The target is an invasion associated locus B family protein from Hyphomicrobiales.

Target sequence: MILAISKTSVNQDVAINLVLPHGLRIPNGVSYQVDTGAVETAAIVSSGPNGAITSIPVSPDFLAGLKSGTTLSVKVQTTSGTELSIPVSLAGFTAAIDRMSAIR

Starting antibody Fv, numbered sequentially along each chain: VH: EVQLVESGGGLVQPGGSLRLSCAASGFTFPLYEIHWVRQAPGKGLEWVASILPLEGSTSYADSVKGRFTISADTSKNTAYLQMNSLRAEDTAVYYCARKANFVTLDDLDPLGGFDYWGQGTLVTVSS VL: DIQMTQSPSSLSASVGDRVTITCRASQSISSYLAWYQQKPGKAPKLLIYSASRLQSGVPSRFSGSRSGTDFTLTISSLQPEDFATYYCQQDLSLPFTFGQGTKVEIK

The two are predicted to dock like this:
Amino acid sequence: MILAISKTSVNQDVAINLVLPHGLRIPNGVSYQVDTGAVETAAIVSSGPNGAITSIPVSPDFLAGLKSGTTLSVKVQTTSGTELSIPVSLAGFTAAIDRMSAIR
Amino acid sequence: EVQLVESGGGLVQPGGSLRLSCAASGFTFPLYEIHWVRQAPGKGLEWVASILPLEGSTSYADSVKGRFTISADTSKNTAYLQMNSLRAEDTAVYYCARKANFVTLDDLDPLGGFDYWGQGTLVTVSS
Amino acid sequence: DIQMTQSPSSLSASVGDRVTITCRASQSISSYLAWYQQKPGKAPKLLIYSASRLQSGVPSRFSGSRSGTDFTLTISSLQPEDFATYYCQQDLSLPFTFGQGTKVEIK
């Protein structure tokens, strides 16, 4: 799984894009949680030959949690009914967000 | 292996239309900007249009605004350039190319430039 | 629009020569500058991005530098496969714009 950070071209908002493996139940989307915080959900917005993508808008509260947190836990369901739980280290997140913010 | 393959070029009369395709493989297509860049015979490079397939956001050079439309189909990893009201000055080889618009936690360099290009497809607009 | 003025338009050189190509932006573009190599009948190939960063798989004889709005591509020791046309390109803002090209020919 890849965590990519981008800005939208229209309003310069920051988004997190999760590139997920194949074989997921697309309608179930994903659930995500920073450390032991609130569990949130997001839809899978694209699926194709290279996997599935979930785009998560980064609100001010979510941003603060990501900067101070240690782990982003991502849970998805496979088409076989198995739950995948994928921990993502947030080491380097603040540096990445600062770098993206400095780009045009 | 990253690949971009253009198709749909040909000979067309002024005022005519043509649709170019850019078939992509070997990368996460929706996250990359797809650009069309053209080169008239014996001339330099001119940027034409771009799309970010994940957002659907598009941009056009002034010389093609209102005549060309870029689009993408993420289920097919393919971008398209619909060219209407073609003029002789649109005669060129049309390349598609990709550009990253993101950073990752392990790579803070946003990857400048067009790192992969297709082979190009020739569009000739002539009476 | 940001204009890119590239010089020279052509040059002749021998294998082993140091070759320098310059590009000037009409306004500040920070380091958002790329260099491409193009051989006849082929697509451009990225050599340098972000003014000075070498693309993967590109030989170390290629280098790029920036001084204000002036950018330089240097080939430290020209090889037979380096005879081509070279373009600079700004990628700070749309429309992305290219220099007119520099043809490097065999002397």

All structures and effects here come from computational prediction, not measurement.

## Step 1

How does VH F27H with VL D91T affect predicted binding strength?

Result: It is about unchanged. VH H27 keeps the CDR-H1 hydrogen bond to target N50, which uses the backbone and so needs no particular side chain. VL 91 makes no steady contact either way. The starting design remains the baseline.

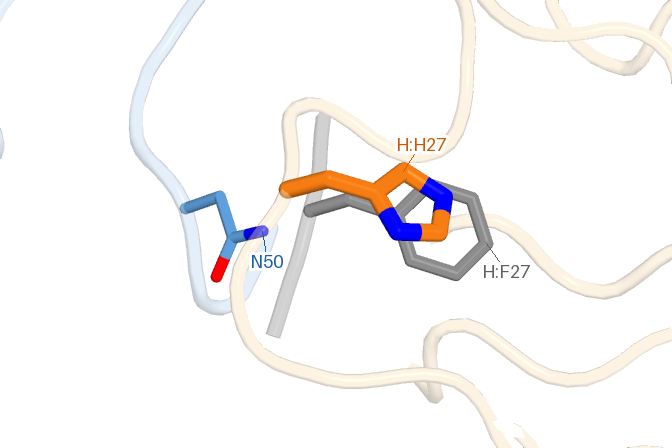
VH F27H near target N50, with the old side chain gray, the new one orange and the target blue. Only one of the repeated predictions is pictured each time, with dashes for its possible hydrogen bonds; the text counts only contacts that most of the models share.

## Step 2

Is VH T28I/E55N/L108P predicted to be beneficial, detrimental or neutral?

Result: Neutral. VH I28 keeps target V19 but loses I53, VH N55 gives up hydrogen bonds to target S9, and VH P108 holds target R99 but leaves A95 and A96. A new hydrogen bond from VL Y32 to target A102 may compensate. The baseline stays.

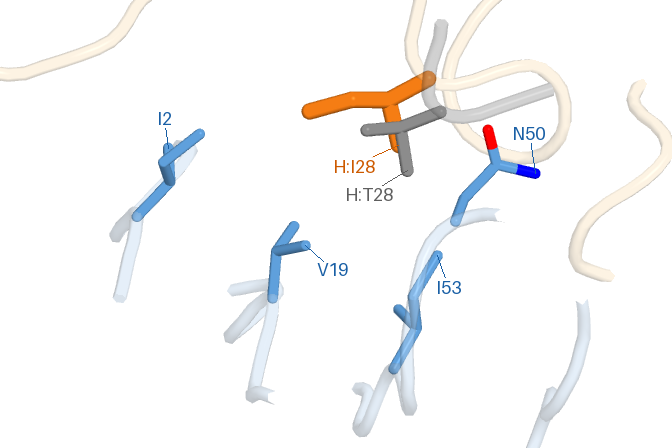
VH T28I with target V19, N50 and I53.

## Step 3

Does VH T28L/T104S/L105D give a better, worse or equivalent predicted binder?

Result: A far worse one, which cannot be placed reliably on the target. In the baseline, CDR-H3's L105 rests against target L3 and F93. A short, charged aspartate plausibly suits that greasy patch poorly, though the other substitutions may contribute. All are dropped.

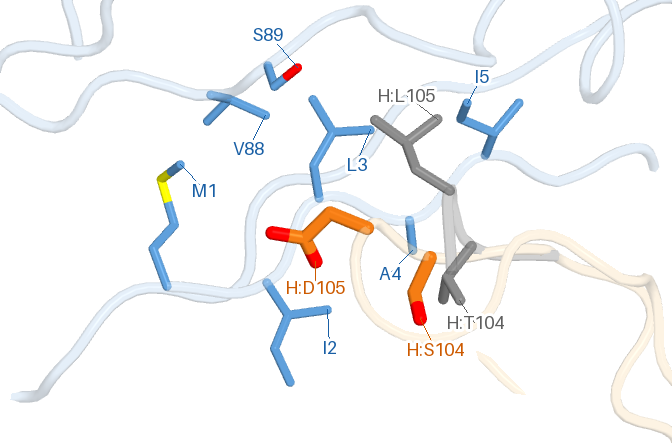
VH L105D/T104S with target I2, L3 and A4.

## Step 4

What do VH N101V and VL Y32D do to predicted binding strength?

Result: It increases, and this becomes the baseline. VH 101, previously only grazing the target, now forms a backbone-to-backbone hydrogen bond with target K7. VH E33 gains hydrogen bonds to target S9, while VH F27 and E55 each lose one. VL D32 only brushes target R104. Neither substitution can be credited alone.

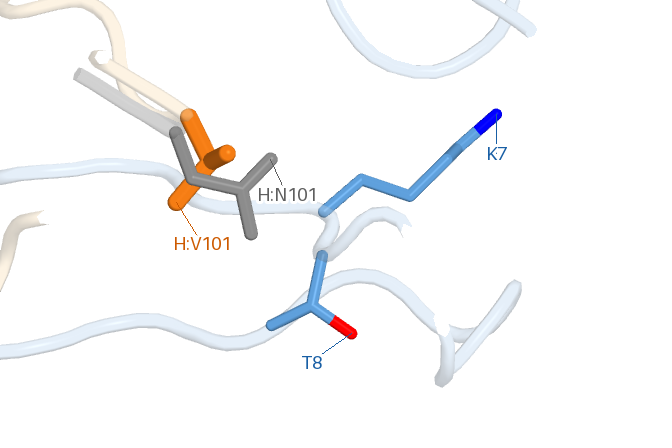
VH N101V with target K7 and T8.

## Step 5

Which predicted label fits VH L31P/S59N with VL L92G: beneficial, detrimental or neutral?

Result: Strongly detrimental. VH 31 shifts from target N17 to V19, VL G92 has no side chain to lay against target R104, and VH N59 makes no steady contact. VH E33 also loses its hold on target S9, perhaps because proline reshapes CDR-H1. The baseline stays.

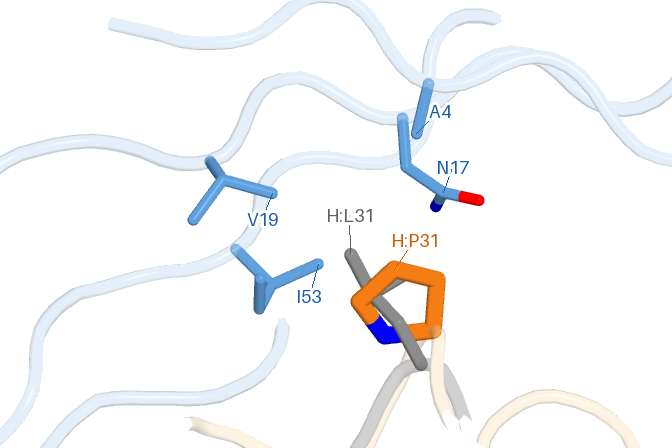
VH L31P with target N17 and V19.

## Step 6

Evaluate VH L31R/T104V: is the predicted binder better, worse or equivalent?

Result: Far worse, with no dependable pose. Previously VH L31 lay against target N17, and VH T104 against target I2. A long, charged arginine may fit badly on this largely nonpolar strand surface, but its effect is not isolated. Neither substitution is kept.

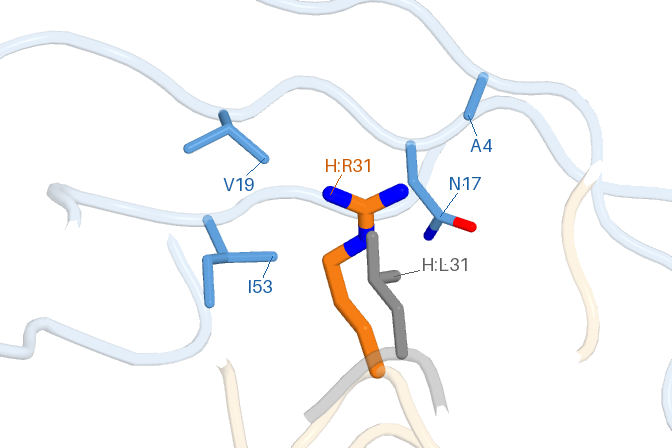
VH L31R with target A4, N17, V19 and I53.

## Step 7

How does predicted binding strength respond to VH L52E/L54V with VL D32L?

Result: It increases, giving a new baseline. In CDR-H2, E52 keeps the contact with target T8, while the smaller V54 eases away from target V45 and I53. VL L32 only grazes target I103. The gain may be indirect: VH L31 leaves target N17 for A4, V19 and I53, a better chemical match for leucine.

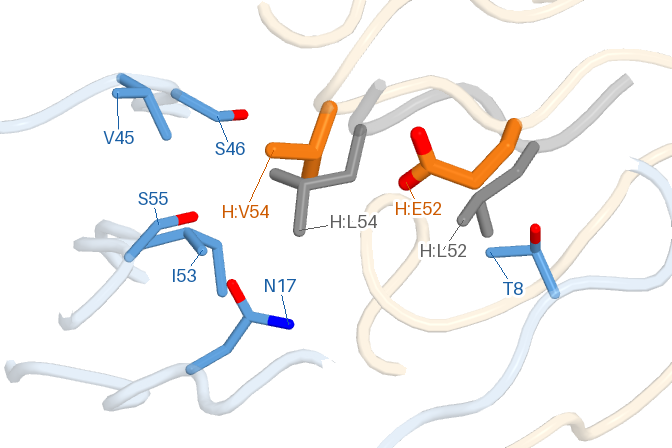
VH L54V/L52E with target T8, V45 and I53.

## Step 8

Should VH L31A/L105F be expected to be beneficial, detrimental or neutral?

Result: Strongly detrimental, and no reliable pose emerges. Alanine probably cannot cover target A4, V19 and I53 as VH L31 does, and phenylalanine may crowd the site VH L105 occupies beside target L3 and F93. The baseline stays.

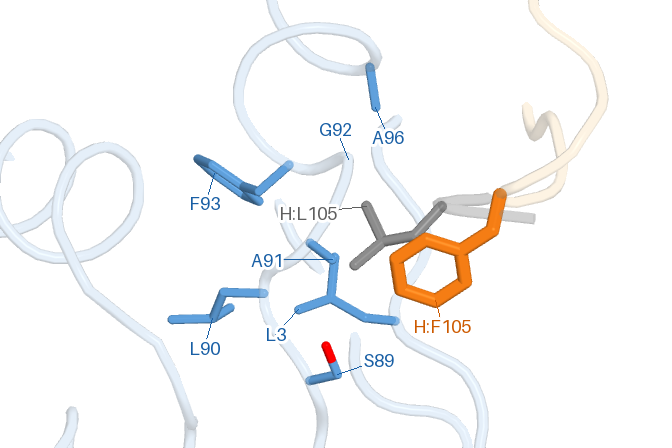
VH L105F, laid onto the earlier design's pose, with target L3 and F93.

## Step 9

Is the binder with VH V101W/V103F predicted to be better, worse or equivalent?

Result: Far worse, and its placement is uncertain. The baseline's valines pair their backbones with target K7 and I5, and VH V103 nestles against the target helix at A96 and M100. Large rings may prevent so close an approach. Both valines stay.

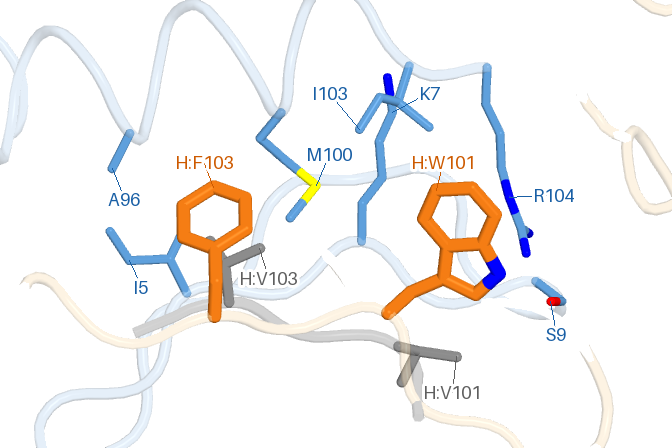
VH V103F/V101W with target I5, K7, A96 and M100.

## Step 10

What is the predicted impact of VH T28I/L31I/A100K on binding strength?

Result: It increases, and all three enter the baseline. VH I28 adds target N50 to its V19 contact, VH I31 keeps only target V19, and VH K100 makes no steady contact. These changes do not clearly explain the gain.

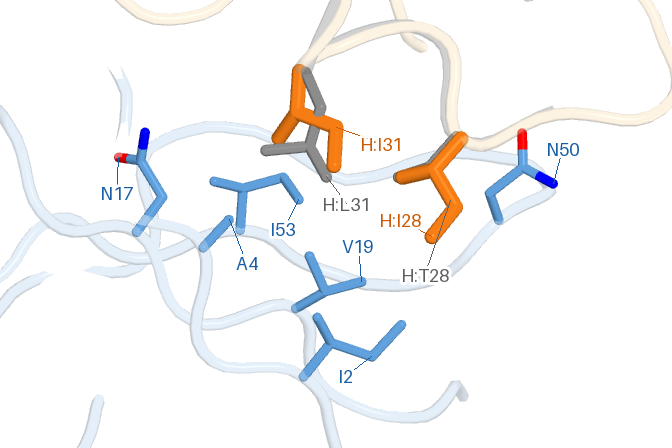
VH L31I/T28I with target V19, N50 and I53.

## Step 11

Are VH V54L/V101N and VL L32Y together predicted to be beneficial, detrimental or neutral?

Result: Detrimental, although these starting residues add contacts. VH L54 presses on target N17, V45 and I53, and VL Y32 hydrogen-bonds to the target R104 backbone. VH N101 keeps the bond to target K7, so that bond does not require valine. The contacts leave the loss unexplained, and the baseline stays.

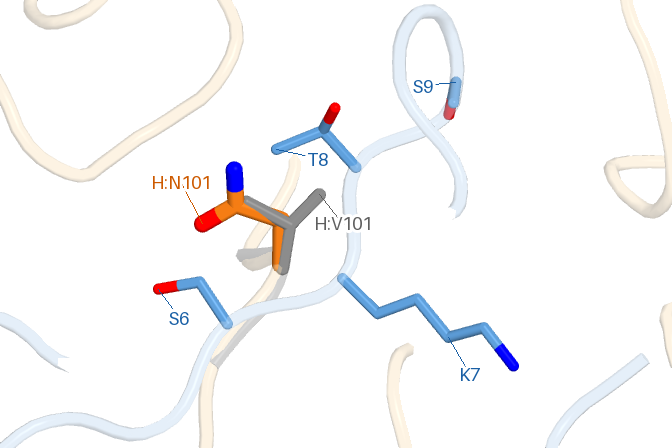
VH V101N with target K7 and T8.

## Step 12

Does VH P30L/F102L with VL L94A make the predicted binder better, worse or equivalent?

Result: Far worse, with no trustworthy pose. Each substitution alters an existing contact: VH P30 with target I53, VH F102 with target A4 and S6, and VL L94 with target S9 and V10. Losing proline's rigidity, the flat ring or leucine's reach could each matter. None is kept.

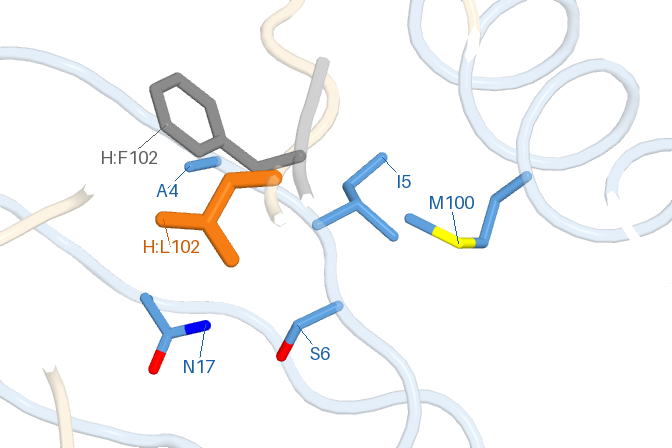
VH F102L with target A4 and S6.

## Step 13

How does VH E55N/V103L change predicted binding strength?

Result: It decreases. VH L103 keeps the backbone bond to target I5 and the contact with M100, but trades A96 for R99. VH N55 loses only glancing contacts. Since VH E55N also appears in neutral step 2, the longer leucine is the likelier cause, though unproven. The baseline stays.

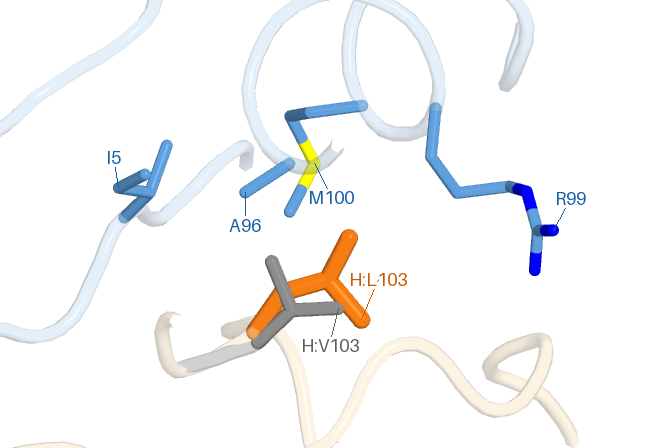
VH V103L with target I5, A96, R99 and M100.

## Step 14

Is the predicted effect of VH E33D/L105E with VL F96Y beneficial, detrimental or neutral?

Result: Detrimental. VH D33 and VL Y96 both still engage target S9. VH E105 gains a hydrogen bond to the target S89 backbone but puts a charge against F93, which may cost more than it earns. VH I31 and F102 also lose target V19 and A4, respectively. The baseline stays.

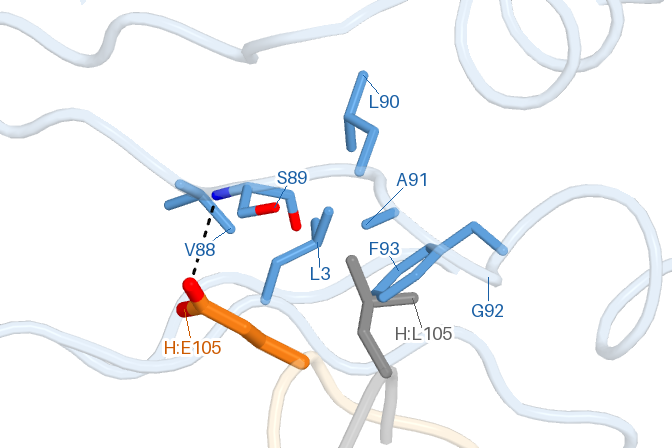
VH L105E with target S89 and F93.

## Step 15

Evaluate VH F29Y/P30I: better, worse or equivalent predicted binder?

Result: Far worse. VH Y29 still only skims target N50, and VH I30 adds target A52 to its I53 contact. Framework VH N77 loses its hydrogen bond to target N50. Such modest changes hardly explain the drop, which may reflect a disturbed CDR-H1 shape. Both are dropped.

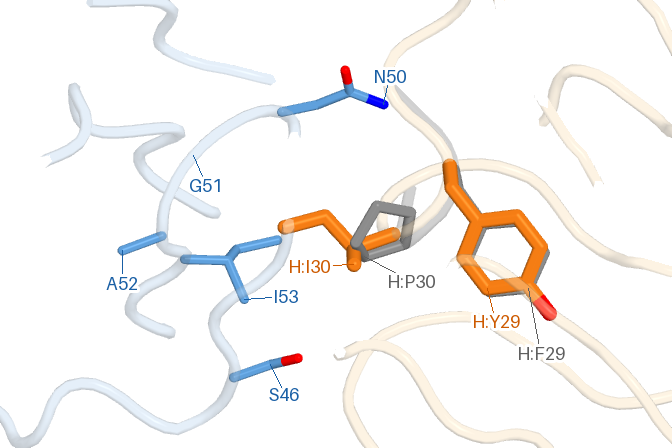
VH P30I/F29Y with target N50, A52 and I53.

## Step 16

What happens to predicted binding strength with VH E52L/E55S and VL F96W?

Result: It decreases. VH L52 retreats from target T8, VH S55 makes no steady contact, and VL W96 stays against target S9. VH E33 packs less against target S9, and VH I31 loses target V19. Disturbance around the polar target loop may contribute. The baseline stays.

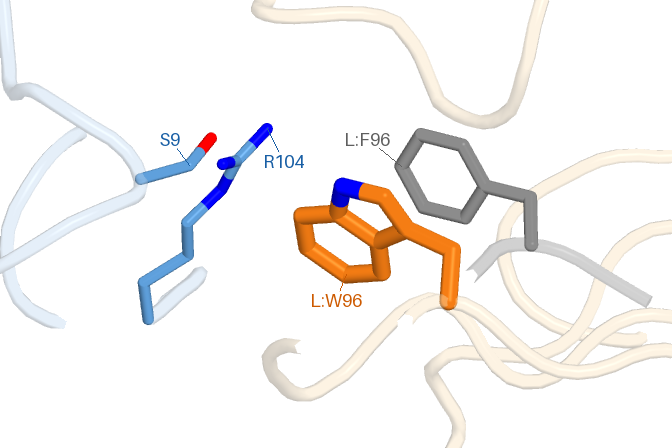
VL F96W with target S9 and R104.

## What does this target want from a binder?

The best design comes from step 10 and carries VH T28I/L31I/L52E/L54V/A100K/N101V with VL Y32L. It is predicted to bind far better than the start, with a confidently modelled interface.

Final sequence: VH: EVQLVESGGGLVQPGGSLRLSCAASGFIFPIYEIHWVRQAPGKGLEWVASIEPVEGSTSYADSVKGRFTISADTSKNTAYLQMNSLRAEDTAVYYCARKKVFVTLDDLDPLGGFDYWGQGTLVTVSS VL: DIQMTQSPSSLSASVGDRVTITCRASQSISSLLAWYQQKPGKAPKLLIYSASRLQSGVPSRFSGSRSGTDFTLTISSLQPEDFATYYCQQDLSLPFTFGQGTKVEIK

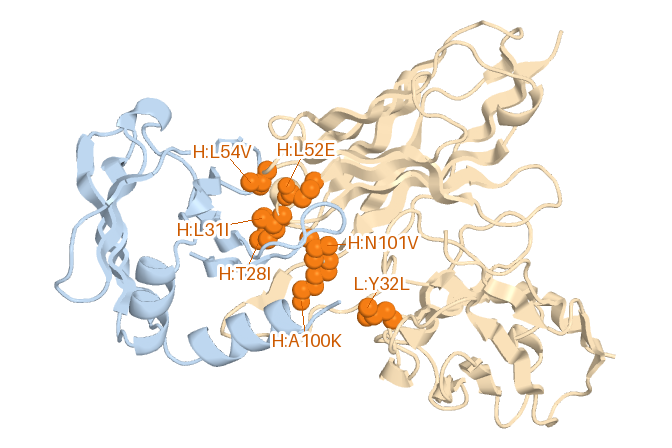
The final complex, with the target pale blue, the binder pale orange and side chains differing from the start as orange spheres.

The predictions favor a CDR-H3 that pairs its backbone with target I5 and K7, using compact valines at VH 101 and 103. VH F102 lays a ring over target A4 and S6, and VH L105 supplies a medium-sized nonpolar group for target F93.

In CDR-H1, they favor isoleucines at VH 28 and 31 against target V19, and proline at VH 30 against target I53. The polar target loop at T8 and S9 is met by VH E33's hydrogen bonds and by VH E52, flanked by VL L94 and F96. VL L32 and L92 lie against target R104.

The predictions disfavor designs with larger residues at VH 103, charge or a ring at VH 105, alanine, proline or arginine at VH 31, or a replacement for VH P30. Every step combines substitutions, so these single-position preferences remain inferences, and extra contacts alone do not ensure stronger predicted binding.